Binder design against a bacterial acyl-CoA thioesterase

The target is a bacterial acyl-CoA thioesterase, an enzyme that hydrolyses acyl-CoA thioesters. The sequence shown may be one domain of it.

Target sequence: MKIFTTRVRVRYAETDAAQIVYYNSYFLYFEVGRVEMFRQLALPYDARLPIAETACRYRASARFDDLLEIHSFVAELRSKGFRIGCQVHRVNDDGQLTLLAEGHTAMVTAGDDGRPAPLPPAFRKAFEAAASER

The site comprises a target strand running from Ala52 to Tyr58, a helix bearing Tyr23, Asn24 and Phe27, and loop residues including Asp16, Tyr22, Arg59 and Ala60.

Starting binder, 79 residues: GKISKEKQDAALKIINEFIKKVFKIAEDSGEEPSQPIETLYENGRVILEAEVNEDSKNAKKYKKLYKKYKKEVEEVQAS

Backbone model:
């Protein structure tokens, strides 16, 4: 499967008074990765993709001014939805990565009437290719 | 039922404090963080899940914290 990557620097507003990243901020980092993944796939990021579930498992802390590298991938593809896996790493001073958190976002495809609908062909084609790539 | 953003944010703050306390206990005792801690967002609710490593020298502390904070997360979203 193809891994989509992007980098973001931790900003002060994402941290507590001790400059440790609030753990709920990892859901924002998941979103950053997901939006960039859609951009790289030339897919629209729009309101017809409601989130059914998101989960984050925590491994280590991040601090203000850490450089994060976010890995996103198609974890599961279904007829009417999909699950995007995500890993948030810190880029250490030596260039090695430390896994800070990992999880997923499960999304449902909604039709024009707001009811569950089949994944649009452009999404299915792009996600199938990304999921099968080595 | 849809849970308001205010209730979700309150639950997330409680979870944030829980994780901070667990990681601090591990750090202060020289223990590598090994407790599986997960925040779930499902059906409009924020859920705290944790699995206490029974081999940890701090297992009793972690169990007590988890029970307390899980209850608080549920209570802030029930009202």
């Amino acid at each position: 499967m193809k891994i989509f990557t992007t980098r973001v620097r931790v900003r002060y507003a994402e941290t507590d008074a001790a400059q440790i990243v609030y753990y709920n901020s990892y859901f924002l980092y998941f979103e950053v990765g997901r939006v960039e993944m859609f951009r790289q796939l030339a897919l629209p990021y729009d309101a017809r993709l409601p989130i059914a579930e998101t989960a984050c498992r925590y491994r280590a802390s991040a601090r203000f001014d850490d450089l994060l590298e976010i890995h996103s991938f198609v974890a599961e593809l279904r007829s009417k939805g999909f699950r995007i896996g995500c890993q948030v790493h810190r880029v250490n001073d030596d260039g090695q990565l430390t896994l800070l958190a990992e999880g997923h976002t499960a999304m449902v495809t909604a039709g024009d009437d707001g009811r569950p609908a089949p994944l649009p062909p452009a999404f299915r084609k792009a996600f199938e290719a990304a999921a099968s790539e080595r | 039922g849809k849970i308001s953003k205010e209730k979700q944010d309150a639950a997330l703050k409680i979870i944030n404090e829980f994780i901070k306390k667990v990681f601090k206990i591990a750090e202060d005792s020289g223990e590598e963080p090994s407790q599986p801690i997960e925040t779930l967002y499902e059906n409009g609710r924020v859920i705290l899940e944790a699995e206490v490593n029974e081999d940890s020298k701090n297992a009793k502390k972690y169990k007590k914290l988890y029970k307390k904070y899980k209850k608080e997360v549920e209570e802030v979203q029930a009202s």

All structures and outcomes described here are computed, and none has been measured. At the start, the binder's first helix lies against the target's Tyr22, Tyr23, Asn24 and Tyr58, while its Ile37, Thr39 and Tyr41 form backbone hydrogen bonds with the target's Tyr58, Cys56 and Thr54. Each design is compared with the parent, the best design so far, and every replacement is in the binder.

With I37E, predicted affinity increases greatly, and this design becomes the parent. Ile37 had leaned on the target's Tyr58, whereas Glu37 lies against Arg57. The binder's Pro36 takes over the backbone bond to Tyr58, Glu38 inherits Thr39's contacts, and Gln35 reaches the target's Arg57 and Arg59. The strand appears to slip by one residue, and this new pairing may matter more than the added charge.

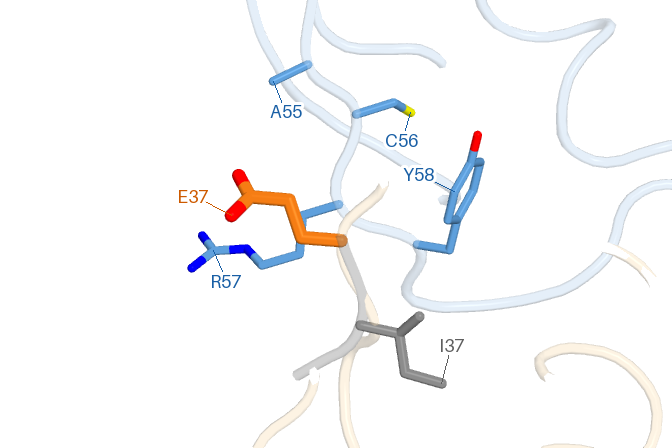
I37E beside the target's Ala55 to Tyr58, with the old side chain gray, the new one orange and target residues blue. Each close-up shows one of several predicted models, with close polar atoms joined by dashes; some don't hold up in repeat predictions, and the text doesn't count them.

L12F+P36I is predicted to be tolerated, with no gain, so the parent stays. Phe12 meets the target's Asn24 as leucine did, and Ile36 keeps the bond to its Tyr58, which as a backbone interaction need not require proline. The binder's Gln35 loses both target arginines.

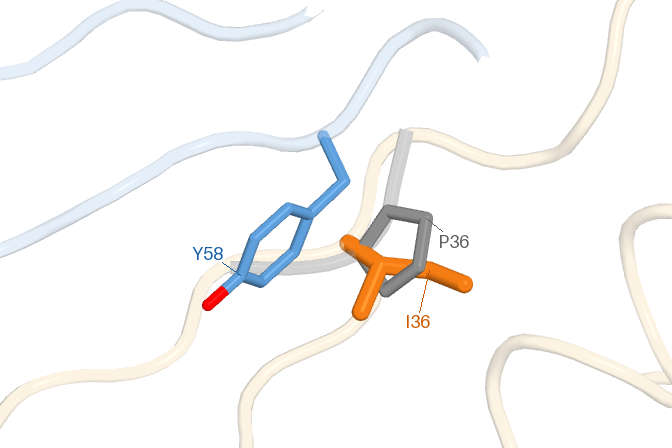
P36I with the target's Tyr58.

The modelled interface deteriorates sharply with L12F+E37N, which is dropped. Phe12 adds contact with the target's Phe27, but Asn37 only grazes its Cys56 and Arg57, and the binder's Thr39, Leu40 and Tyr41 each lose a contact. Since L12F was just tolerated in another pairing, suspicion falls on asparagine, which is short and a poor strand former.

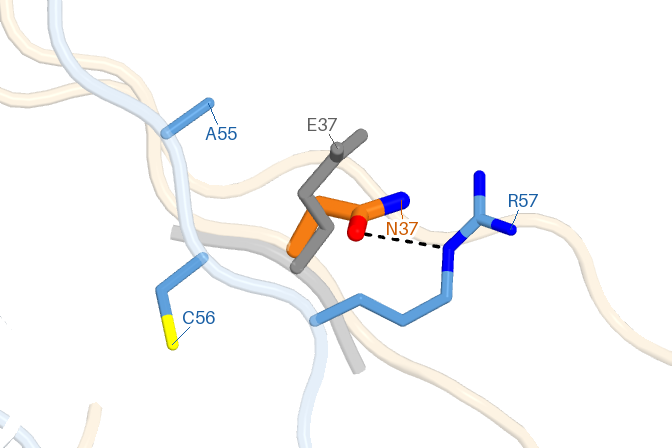
E37N near the target's Ala55, Cys56 and Arg57.

S34D+E38F+L40T+Y41W is predicted to be very damaging and is discarded. Asp34 has no steady target contact. Phe38 reaches the target's Asn24 but cannot make Glu38's hydrogen bond to Tyr58. Thr40 keeps its backbone bond to the target's Thr54 while losing the side-chain contact, and Trp41 rests on Glu53 as tyrosine did. No single replacement can be blamed.

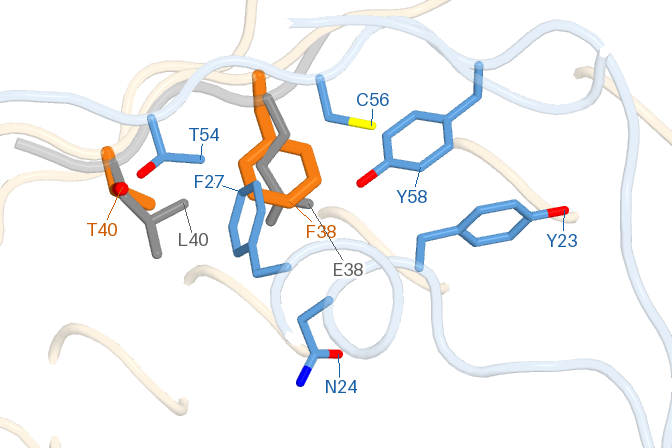
E38F and L40T among the target's Tyr23, Asn24, Phe27, Thr54, Cys56 and Tyr58.

Predicted affinity decreases steeply with Q35W+P36L, and the parent is retained. Gln35 had touched the target's Arg57 and Arg59, and Pro36 had bonded to its Tyr58. The variant cannot be placed reliably on the target, so contacts offer no explanation, though the added bulk might disturb this end of the strand.

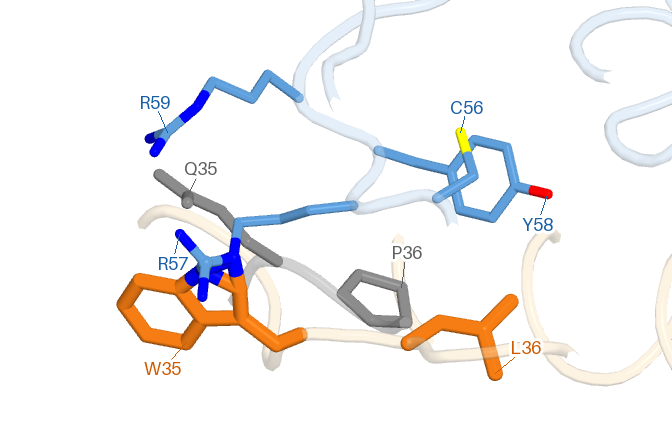
Q35W and P36L with the target's Cys56 to Arg59.

F23N+E38D is also predicted to be severely damaging and is set aside. Again no dependable binding arrangement emerges. In the parent, Phe23 covers the target's Tyr23, Tyr58, Arg59 and Ala60, and Glu38 reaches its Phe27 and Tyr58. Shorter polar side chains would plausibly leave this aromatic patch poorly covered.

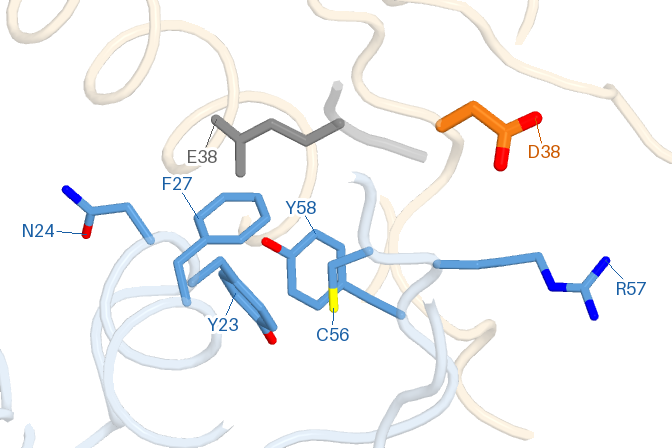
E38D, laid onto the parent's pose, near the target's Tyr23, Asn24, Phe27 and Cys56 to Tyr58.

With E38M+E42A the modelled interface improves, giving a new parent. Met38 gives up the hydrogen bond to the target's Tyr58 but keeps the backbone bond to Cys56, and now touches Tyr23 and Asn24 as well as Phe27 and Tyr58. A flexible, uncharged chain probably suits these rings better than a carboxylate. Ala42 preserves the bond to the target's Ala52, and the binder's Asn16 gains a hydrogen bond to Asn24. Neither replacement is tested alone.

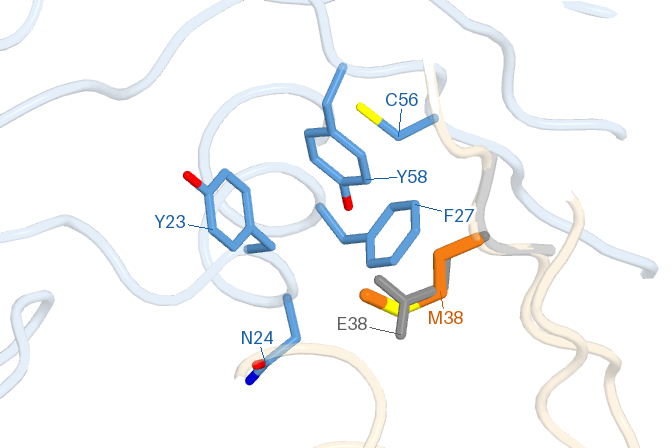
E38M among the target's Tyr23, Asn24, Phe27, Cys56 and Tyr58.

L12F+Q35I+E37I+I47K is predicted to be advantageous and is carried forward. Ile35 and Ile37 both lie against the target's Arg57, although Gln35's hydrogen bond to it and contact with Arg59 disappear. The binder's Glu51 now forms a salt bridge with Arg57. Phe12 still meets the target's Asn24, and Lys47 makes no lasting contact. Beta-branched isoleucines may steady the strand, but the credit is shared. Position 37 is isoleucine again, yet the shifted pairing persists.

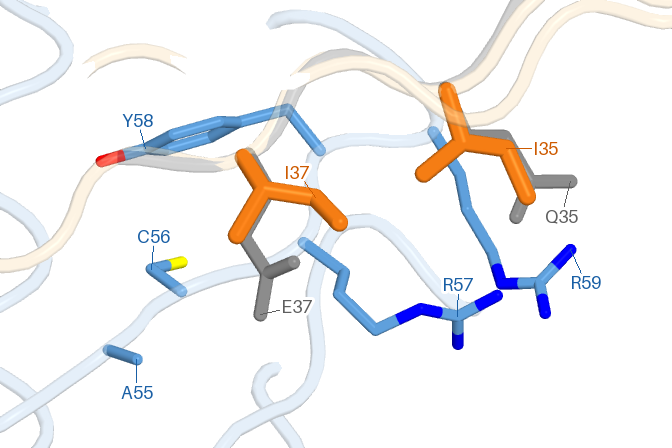
Q35I and E37I alongside the target's Ala55 to Arg59.

Predicted affinity is essentially unchanged by I19T+I35V, so the parent stands. Thr19 keeps the target's Tyr23 but loses Tyr58, while Val35 still reaches its Arg57. Smaller beta-branched side chains seem adequate here.

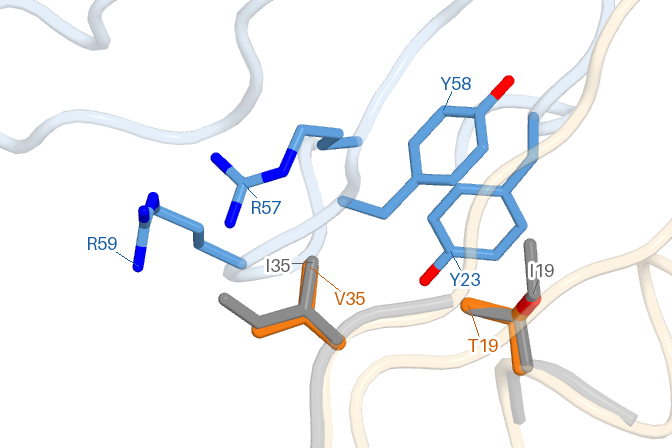
I19T and I35V with the target's Tyr23, Arg57, Tyr58 and Arg59.

F12G+F23M+T39G+L40F makes the modelled interface deteriorate greatly and is rejected. Gly12 loses the target's Asn24, Met23 loses Tyr23, Gly39 only brushes Thr54 and Ala55, and Phe40 loses Phe27. The binder's Asn16 also gives up its bond to Asn24. Glycines may loosen both helix and strand, but the causes cannot be separated.

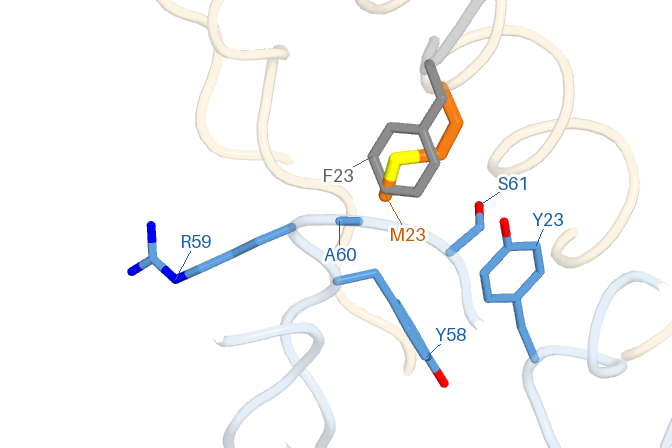
F23M with the target's Tyr23 and Tyr58 to Ser61.

K20N is predicted to be tolerated, without displacing the parent. Lys20's salt bridge to the target's Asp16 gives way to a hydrogen bond and side-chain contact with Tyr23. Either polar arrangement appears to serve.

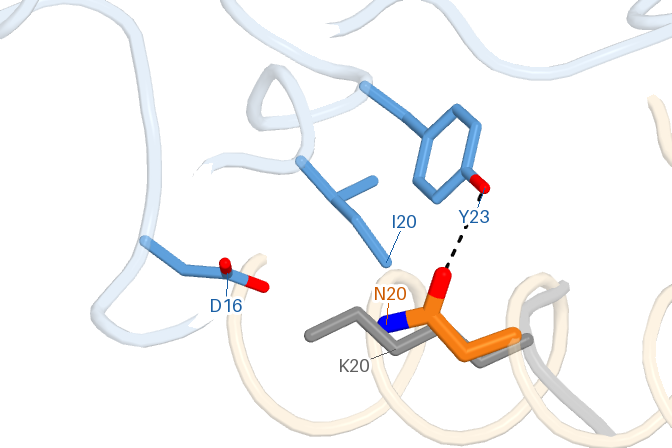
K20N near the target's Asp16, Ile20 and Tyr23.

Y41M leaves predicted affinity about level, and the parent remains. Tyr41 rested on the target's Glu53, whereas Met41 scarcely reaches Ala52 and Glu53. The binder's Thr39 picks up Glu53, so the ring seems dispensable.

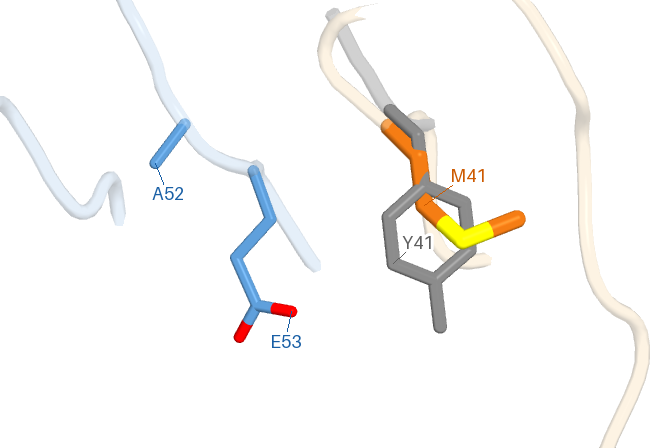
Y41M beside the target's Ala52 and Glu53.

For F12L+A42K the modelled interface holds steady, and neither replacement is kept. Leu12 still touches the target's Asn24, and Lys42 keeps the backbone bond to its Ala52. Glutamate, alanine and lysine all make this bond, suggesting little side-chain preference.

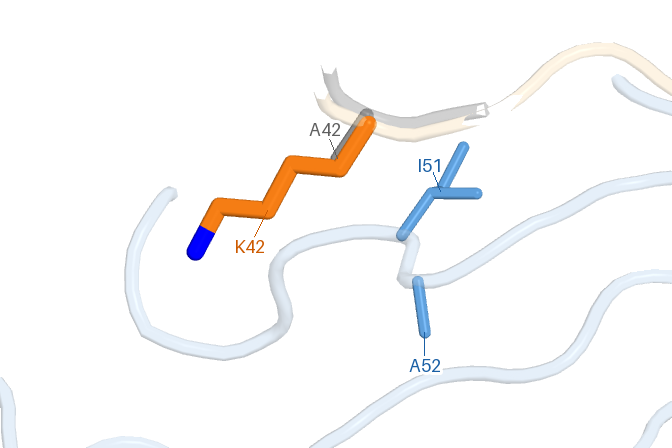
A42K next to the target's Ile51 and Ala52.

Predicted affinity decreases with P33Y+I37Y, which is not adopted. Tyr33 loses proline's faint contact with the target's Arg59, and Tyr37 lies on Arg57 as isoleucine did. These small differences do not explain the loss.

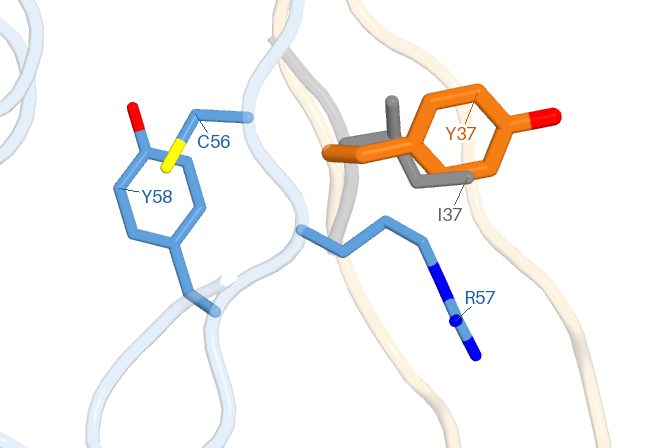
I37Y with the target's Cys56, Arg57 and Tyr58.

F12L+M38L is predicted to be tolerated, leaving the parent in place. Leu12 retains the target's Asn24. Leu38 loses the target's Tyr23 but keeps Asn24, Phe27, Tyr58 and the backbone bond to Cys56, so another aliphatic chain can apparently stand in for methionine.

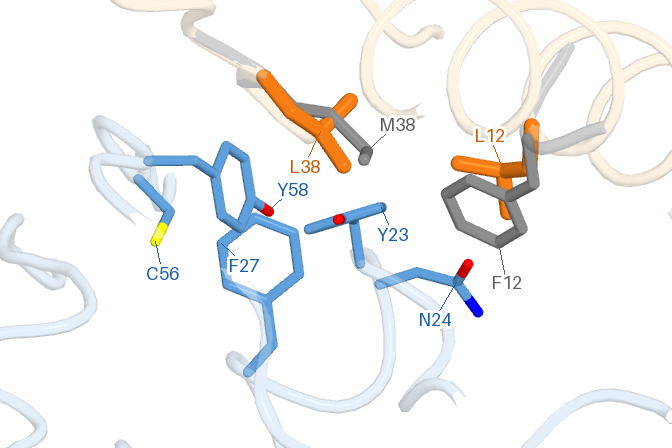
F12L and M38L among the target's Tyr23, Asn24, Phe27, Cys56 and Tyr58.

A50V+Y66F+E72R+V76A has no clear effect on predicted affinity and is not carried forward. These positions, in the binder's second strand and second helix, have no steady target contact before or after, which probably explains the indifference.

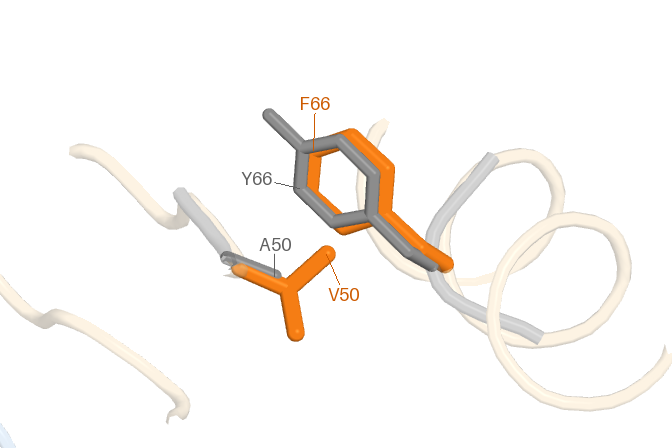
A50V and Y66F, with no target residue close enough to be drawn.

The best design overall is the one produced by L12F+Q35I+E37I+I47K. It differs from the start by L12F+Q35I+E38M+E42A+I47K, its predicted affinity is far higher, and its interface is modelled with confidence.

Final binder: GKISKEKQDAAFKIINEFIKKVFKIAEDSGEEPSIPIMTLYANGRVKLEAEVNEDSKNAKKYKKLYKKYKKEVEEVQAS

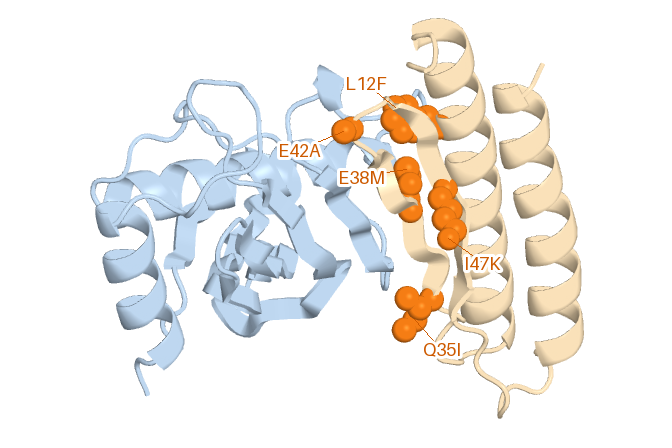
The final complex, with the target pale blue, the binder pale orange and side chains that differ from the start as orange spheres.

The predictions favor a binder strand whose positions 36, 38, 40 and 42 pair through the backbone with the target's Tyr58, Cys56, Thr54 and Ala52. They favor methionine or leucine at binder position 38, leucine at 40 and phenylalanine at 23, together covering the target's Tyr23, Phe27 and Tyr58. Beside the target's Arg57, they favor isoleucine or valine at 35 and isoleucine at 37, where glutamate also serves, with the binder's Glu51 supplying a salt bridge. On the binder's helix, leucine or phenylalanine at 12 meets the target's Asn24, and Asn16 hydrogen-bonds to its Tyr23 and Asn24. Binder positions 19, 20, 41 and 42 accept some variation.

The predictions disfavor designs with short polar residues at 23, 37 or 38, glycine at 12 and 39, or aromatic rings at 35, 37, 38 or 40. Each of these was tried only alongside other replacements, so they are cautions about combinations, and none is established as damaging alone.